Mutating an antibody against a DUF7344 domain

A surface that mixes acidic side chains, histidines and small hydrophobic patches poses a chemical problem: a binder must cover the nonpolar parts without leaving nearby polar groups buried and unpaired. An antibody Fv faced such a site on a DUF7344 domain-containing protein from Natronorubrum bangense. All structures here were predicted, and the binding outcomes were computed from them, not measured.

Target sequence: MTIHTDRLTTALDRRASGGGDSLETSLALDGSIPRVAAQRVLDNDRRREVLRCLLTEEGPLEVRTLVARIADTEHDPTAVTPLLDLRQRIHVSLCQTHLPLLEKHHILTYDRDHGHVFPDVALPVFESVLE

Starting antibody: VH: EVQLVESGGGLVQPGGSLRLSCAASGFTFSSYGMHWVRQSPGKGLEWVARINVGAGYTRYADSVKGRFTISADTSKNTAYLQMNSLRAEDTAIYYCSRGKYRGSGIMDYWGQGTLVTVSS VL: DIQMTQSPILLSASVGDRVTITCRASQDISSFVAWYQQRTNGSPRLLIYSADSLASGVPSRFSGSRSGTDFTLTISSLQPEDIADYYCQQVAKIPLTFGAGTKVEIK

Predicted starting complex, target first:
Amino acid sequence: MTIHTDRLTTALDRRASGGGDSLETSLALDGSIPRVAAQRVLDNDRRREVLRCLLTEEGPLEVRTLVARIADTEHDPTAVTPLLDLRQRIHVSLCQTHLPLLEKHHILTYDRDHGHVFPDVALPVFESVLE
Amino acid sequence: EVQLVESGGGLVQPGGSLRLSCAASGFTFSSYGMHWVRQSPGKGLEWVARINVGAGYTRYADSVKGRFTISADTSKNTAYLQMNSLRAEDTAIYYCSRGKYRGSGIMDYWGQGTLVTVSS
Amino acid sequence: DIQMTQSPILLSASVGDRVTITCRASQDISSFVAWYQQRTNGSPRLLIYSADSLASGVPSRFSGSRSGTDFTLTISSLQPEDIADYYCQQVAKIPLTFGAGTKVEIK
């Protein structure tokens, strides 16, 4: 997966209405996200795959669908780790760490009770950033 | 109490324009997505457009792209549907509805509807 | 576009009967289905979301279920106030699409 940092700057500038961003600016409900927070989001393979799935589907996803897709990208058939163990570790990391972080920055809404994720206002920032 | 009240429907000739309003109250308007859905005797319920309020991101049904524009004014807690180049097949009751989650198509509250009639 | 094929179009039943309405999606949509009730001269009202989750304020006689791409709305004991049109909706992909509706009436 290729990350286009120059496109991130452009996307953040468009949302900030005319230019330079404060890295400590509070996220507004208009879909802006501080640059440091956006960079942190992109600094993890599993979070990047969540973003890609939501951007590709243009709609909600089940957490188990995200787990399956991330496992497909990470699974090495020559590795000793069973696929079932990999899926469980992915599921735990999504539910405990990655989905809450993405929800905090309004990239998605996480319905924990049903295991659903819905795109939110900050997701489009990443539309051209991921290849 | 969540309330959505549509207004602005009426009789218009083909090719004409009309602007619908949806006044929202009882919730934080900028935290939700808003939809327009229309209902006609022959076609039932048909989704028309969505706006993610606050961010302004919009999506449209193919049948209305280029003719209809959904918008929202957060200072007035009001969503709008600007309808241009109206056709007879646009005749319907138009409802606004709130998405249960931002970005969601699950519509947990609906207004009473406003009738649009497009006829010579 | 995803088609939602709803059946029956018309359902006549007696008070107290178990009533079942079905929708079939034209492709896999996971559990992203909602059900709505619309009484005469009324607006749609959300009954069920996520295929089987009861919306706030909806009587417990309503339930939903999924089997693959087949979705079911059940009224366990039909009441006179349940006379209405019922619609399924897929919420998985734009454009959002609805079933053609089921009119439920009392014999």

Residues are numbered sequentially along each chain, not by an antibody convention. Each candidate was built from, and compared with, the current lead, initially the starting antibody.

1. Heavy-chain Gly103→Arg changed a CDR-H3 residue that grazed the target's Pro119. Computed binding went down sharply, and no reliable complex emerged. The loop may have needed glycine's small size or backbone freedom.

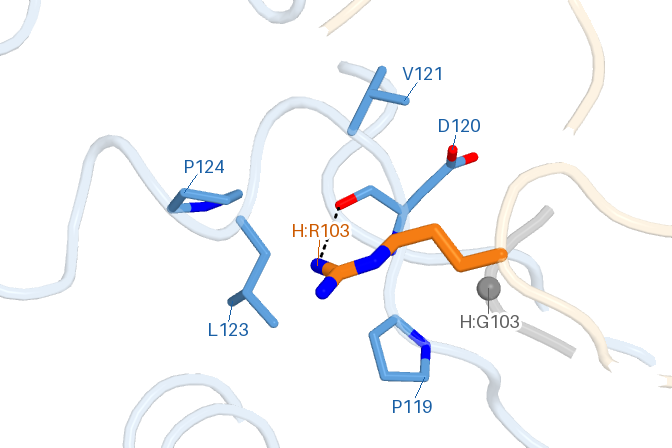
Heavy-chain Gly103→Arg near target Pro119, Asp120 and Val121, with the old side chain gray, the new one orange and target residues blue. The close-ups each come from a single predicted structure, whose polar contacts are dashed; the text follows the consensus of the predictions, so the two can differ.

2. This candidate combined heavy-chain Tyr101→Leu with light-chain Phe32→Val and Ser53→Thr. On the target, Tyr101 had packed against Thr109, Asp111 and Phe118 and hydrogen-bonded to Asp111; Phe32 had covered Pro60, Leu61, Glu62 and His116; and Ser53 had hydrogen-bonded to His114. It scored far below the lead, with no dependable pose. Removing two well-connected aromatic rings was a plausible cause, though no mutation was isolated.

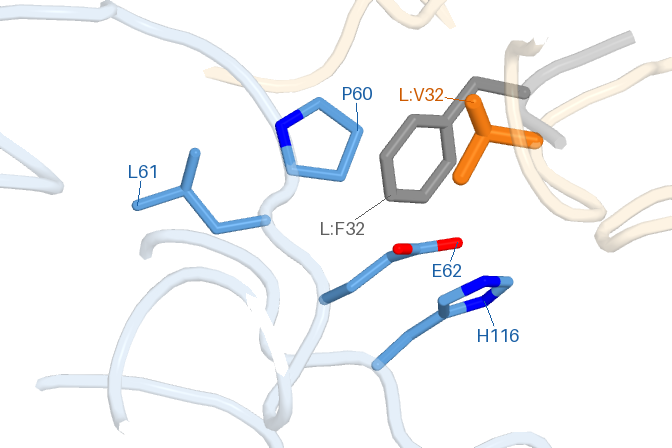
Light-chain Phe32→Val beside target Pro60, Leu61, Glu62 and His116.

3. Heavy-chain Arg59→Pro came with light-chain Phe32→Ile and Ala92→Arg. Arg59 had formed a salt bridge with target Glu58, Phe32 had covered the patch around target Pro60, and Ala92 had skimmed target Gly59 and Pro60. The combination was expected to reduce affinity greatly, and its placement was uncertain. The lost charge, the missing ring or the added bulk could each have contributed.

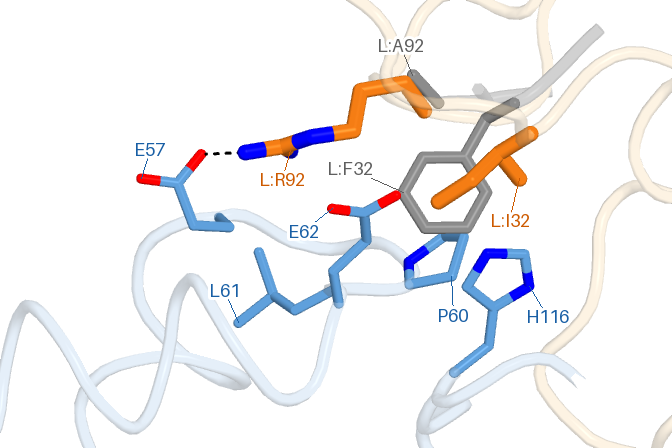
Light-chain Phe32→Ile and Ala92→Arg near target Glu57, Pro60, Leu61, Glu62 and His116.

4. Heavy-chain Ser104→Val altered a CDR-H3 residue resting on target Phe118. Computed binding held about level. Valine lay against target Pro60 and Pro119 instead, and heavy-chain Ile106 also left Phe118, apparently trading one nonpolar contact area for another.

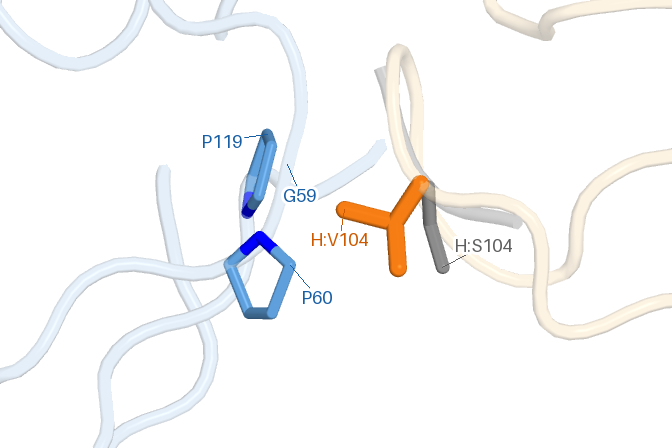
Heavy-chain Ser104→Val near target Gly59, Pro60 and Pro119, with the old binder overlaid on the new pose.

5. Light-chain Ser53→Pro removed the CDR-L2 hydroxyl that had hydrogen-bonded to target His114. The candidate scored on a par with the lead. Proline still leaned on His114, and light-chain Arg66 gained a salt bridge to target Glu62, so the hydrogen bond seemed dispensable or compensated.

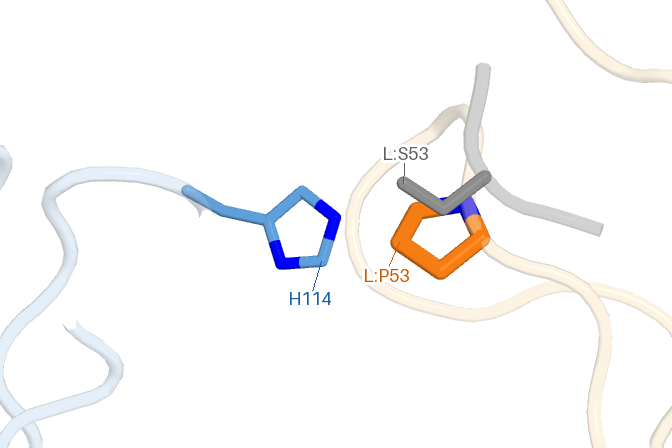
Light-chain Ser53→Pro beside target His114.

6. Three heavy-chain mutations came together: Ser30→Asp, Gly54→Ala and Tyr101→Val. Ser30 had brushed target Leu29, Gly54 had made no lasting contact, and Tyr101 had bonded to target Asp111. The candidate underperformed in silico. Ala54 reached target Asp30 and Val101 still met target Thr109 and Phe118, but heavy-chain Ile106 came off Phe118. Valine offered Asp111 no polar partner, one possible source of the decline.

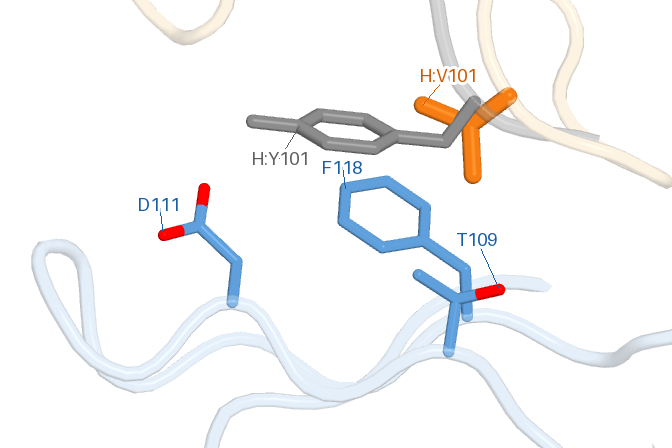
Heavy-chain Tyr101→Val beside target Thr109, Asp111 and Phe118.

7. Heavy-chain Asn52→Gln lengthened a CDR-H2 side chain that only just reached target Val121. Computed binding went up, and this candidate became the current lead. Gln52 packed against Val121, heavy-chain Tyr57 gained both packing and a hydrogen bond to Val121's backbone, and heavy-chain Ala55 formed a backbone-to-backbone hydrogen bond with target Leu29. One extra methylene seemed to seat the whole loop better.

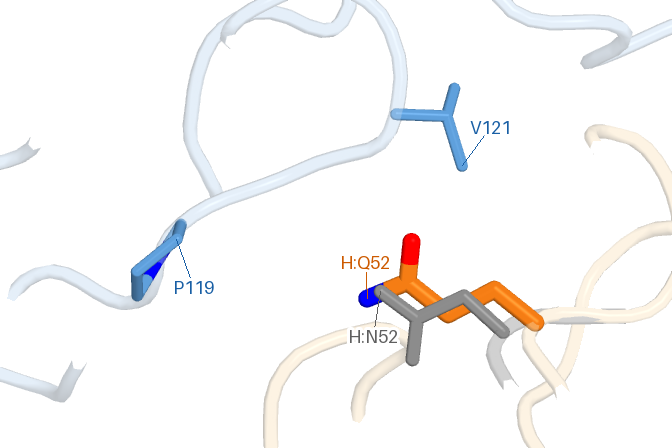
Heavy-chain Asn52→Gln near target Pro119 and Val121.

8. The heavy chain received Ser30→Ala, Gly54→Asn and Arg59→Gln. In the current lead, all three old residues made only glancing contacts: Ser30 with target Leu29, Gly54 with target Leu29 and Asp30, and Arg59 with target Glu58. The candidate scored far below that lead. Asn54 packed on Asp30, and Gln59 found no steady partner. Despite gains elsewhere, both recently formed hydrogen bonds to the target backbone vanished, as did heavy-chain Tyr57's bond to target Arg15, suggesting that CDR-H2 had been unseated.

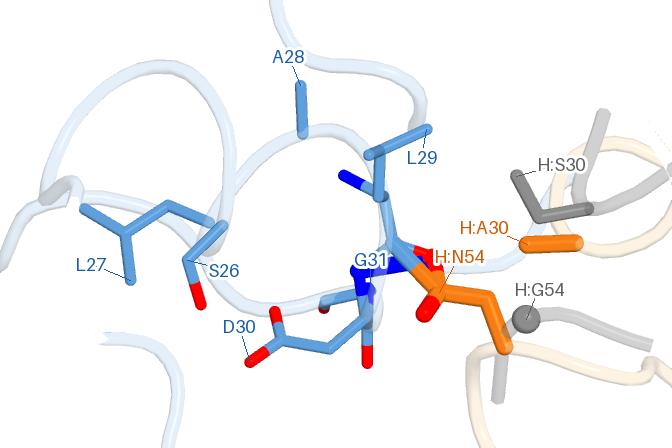
Heavy-chain Gly54→Asn and Ser30→Ala beside target residues Ser26 through Gly31.

9. Light-chain Ser50→Gln enlarged a CDR-L2 residue lying against target His114. The mutation was expected to reduce affinity. Glutamine hydrogen-bonded to target Asp111 and His116, but within the light chain Ser31 lost its bond to His116, Phe32 its packing on target Glu62, and Tyr49 its packing on His114. The longer side chain probably made its bonds at its neighbours' expense.

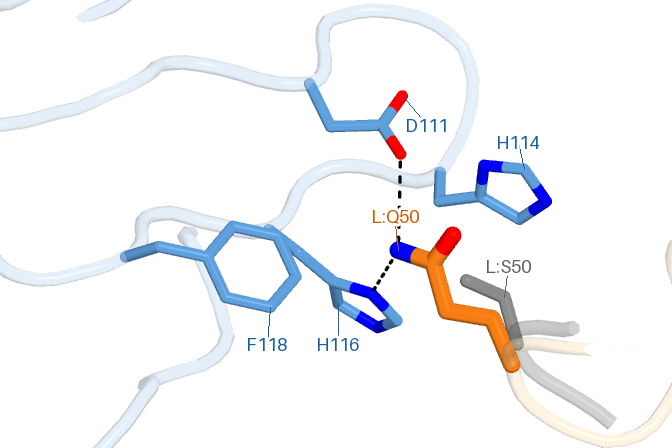
Light-chain Ser50→Gln among target Asp111, His114, His116 and Phe118.

10. Heavy-chain Ser31→Tyr placed a ring in CDR-H1, where serine had scarcely met target Leu29. Computed binding was essentially unchanged. Tyrosine did pack against Leu29, but this peripheral contact apparently added little.

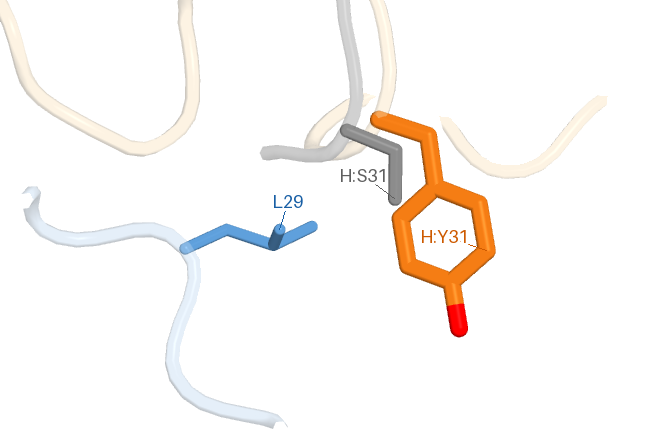
Heavy-chain Ser31→Tyr beside target Leu29.

11. Light-chain Ser31→His replaced a CDR-L1 residue that hydrogen-bonded to target His116. The candidate underperformed heavily in silico and could not be placed with confidence. The spot probably suited a small hydroxyl better than a bulky imidazole.

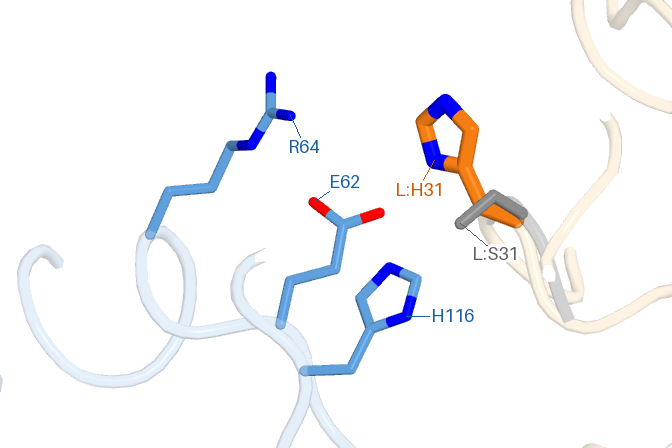
Light-chain Ser31→His near target Glu62, Arg64 and His116.

12. Heavy-chain Arg102→Tyr accompanied light-chain Phe32→Ile and Ser50→Tyr. Arg102 had salt-bridged target Asp120, hydrogen-bonded to target His106 and packed on target Leu29; Phe32 and Ser50 had lain against the target's Pro60 patch and His114, respectively. Computed binding fell steeply, leaving no trustworthy pose. A charge pair and a broad aromatic contact were removed while a small residue was enlarged, and their effects could not be separated.

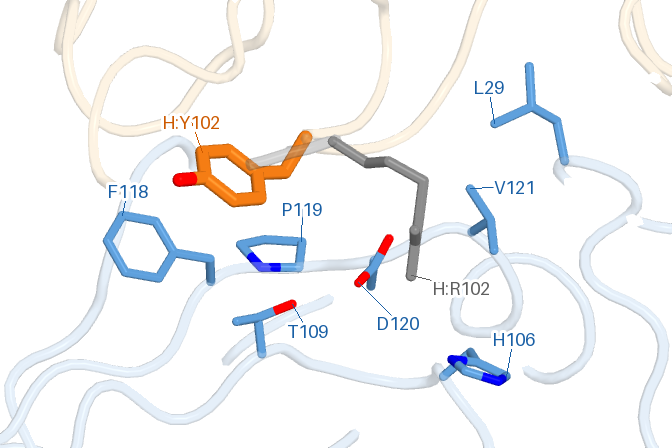
Heavy-chain Arg102→Tyr near target Leu29, His106, Phe118, Asp120 and Val121.

13. Heavy-chain Ala55→Val added branching to a CDR-H2 residue that packed on target Asp30 and Val121 and bonded through its backbone to target Leu29. It scored below the current lead. Valine kept the packing but not that bond. Heavy-chain Gln52 also lost its packing on Val121, Tyr57 its bond to Val121's backbone, and Arg102 its contact with Leu29. The added bulk likely wedged the loop away.

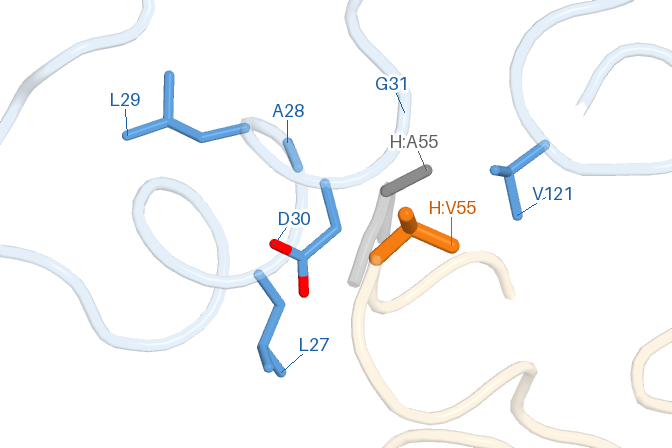
Heavy-chain Ala55→Val near target Leu29, Asp30, Gly31 and Val121.

14. Heavy-chain Gly54→Ala and Tyr101→Arg were combined with light-chain Ala92→Ser. Gly54 had grazed target Leu29 and Asp30, Tyr101 had bonded to target Asp111 while packing on Thr109 and Phe118, and Ala92 had skimmed target Gly59 and Pro60. The candidate outperformed the current lead in silico and replaced it. Arg101 salt-bridged Asp111 while still covering Phe118, Ala54 packed on Leu29, and Ser92 stayed marginal; heavy-chain Gln52 lost its packing on target Val121. The charge pair was an attractive explanation, especially as Ala54 had also appeared in the lower-scoring candidate 6, but no mutation could be credited alone.

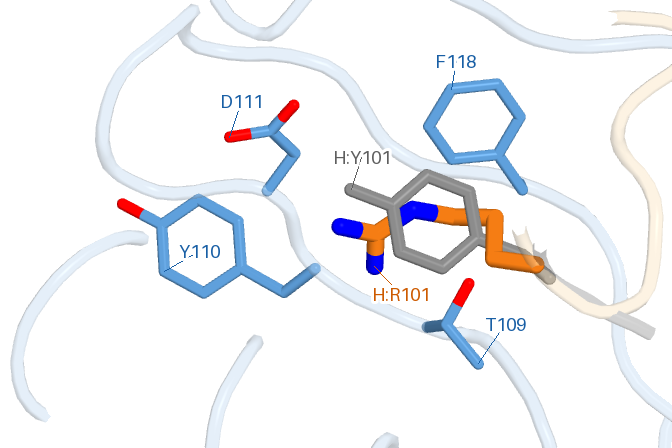
Heavy-chain Tyr101→Arg beside target Thr109, Tyr110, Asp111 and Phe118.

15. Heavy-chain Ala54→Pro and Ser104→Asn joined light-chain Ser31→Asp. Ala54 had rested on target Leu29 and Ser104 on target Phe118, while Ser31 had hydrogen-bonded to target Glu62 and His116. The set was expected to reduce affinity substantially. Asn104 kept Phe118 and heavy-chain Arg102 found new polar partners, but Asp31 put a negative charge beside Glu62, Pro54 left Leu29, and heavy-chain Tyr57 let go of target Val121. Repulsion and a distorted CDR-H2 may both have mattered.

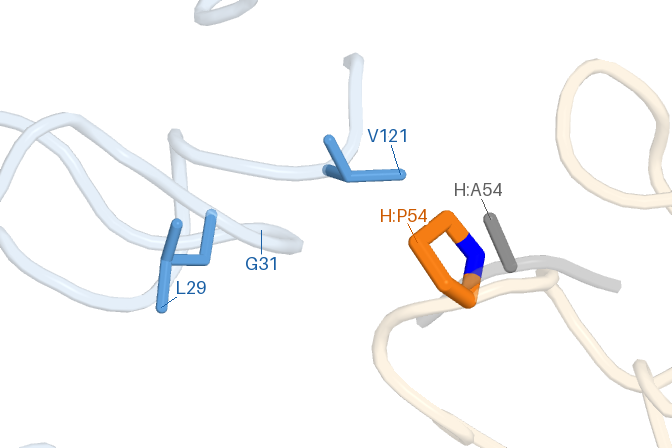
Heavy-chain Ala54→Pro near target Leu29, Gly31 and Val121.

16. Heavy-chain Tyr57→Asn removed a CDR-H2 ring that packed on target Val121 and Pro124 and bonded to Val121's backbone. Computed binding stayed about the same, and the lead was kept. Asparagine hardly reached Val121, but heavy-chain Gln52 regained that contact, heavy-chain Arg101 met target Thr109, and light-chain Lys93 bonded to the backbone of target Glu57. These gains perhaps offset the missing ring and a lost bond between light-chain Ser31 and target Glu62.

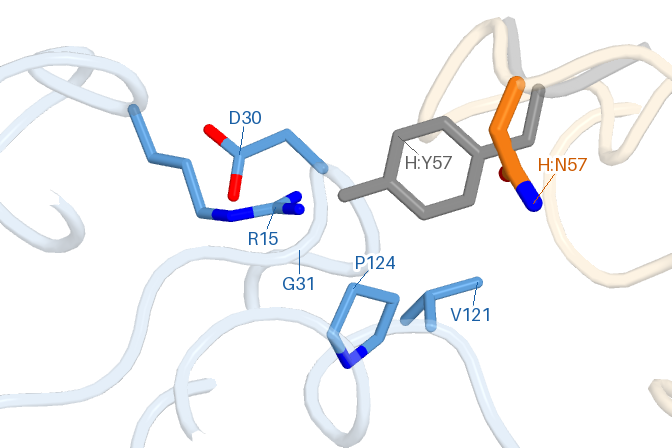
Heavy-chain Tyr57→Asn near target Arg15, Val121 and Pro124.

Candidate 14 was the best overall, carrying heavy-chain Asn52→Gln, Gly54→Ala and Tyr101→Arg and light-chain Ala92→Ser. It scored far above the starting antibody, with a moderately confident predicted interface.

Final antibody: VH: EVQLVESGGGLVQPGGSLRLSCAASGFTFSSYGMHWVRQSPGKGLEWVARIQVAAGYTRYADSVKGRFTISADTSKNTAYLQMNSLRAEDTAIYYCSRGKRRGSGIMDYWGQGTLVTVSS VL: DIQMTQSPILLSASVGDRVTITCRASQDISSFVAWYQQRTNGSPRLLIYSADSLASGVPSRFSGSRSGTDFTLTISSLQPEDIADYYCQQVSKIPLTFGAGTKVEIK

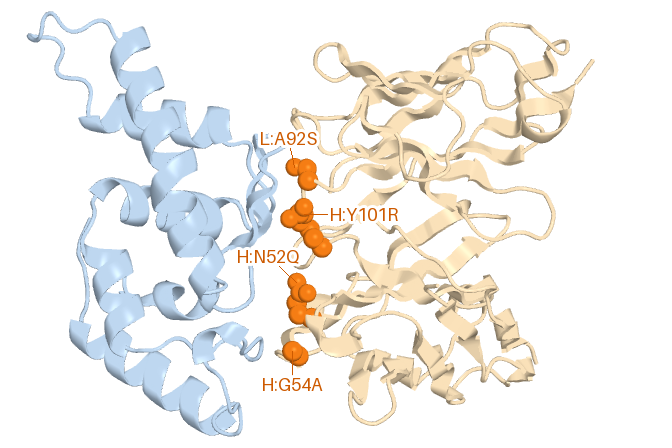
The final complex, with the target pale blue, the antibody pale orange and side chains that differ from the start shown as orange spheres.

Against this target, the predictions favored arginines at heavy-chain 101 and 102, paired with target Asp111 and Asp120, with Arg101 also covering target Phe118. They favored a CDR-H2 seated closely on target Leu29 and Val121, with glutamine at heavy-chain 52, small residues at 54 and 55, and hydrogen bonds to the target backbone. Heavy-chain 57 and 104 and light-chain 53 each tolerated a substitution.

In the light chain, the models favored small serines at 31 and 50, facing target Glu62, His116 and His114, and phenylalanine over the target's Pro60 patch, although Phe32 was only ever replaced alongside other mutations. They argued against bulk at heavy-chain 55 and 103 or light-chain 31 and 50, and, less directly, against an acidic residue beside target Glu62. Above all, they disfavored new contacts that came at the cost of those already holding the loops in place.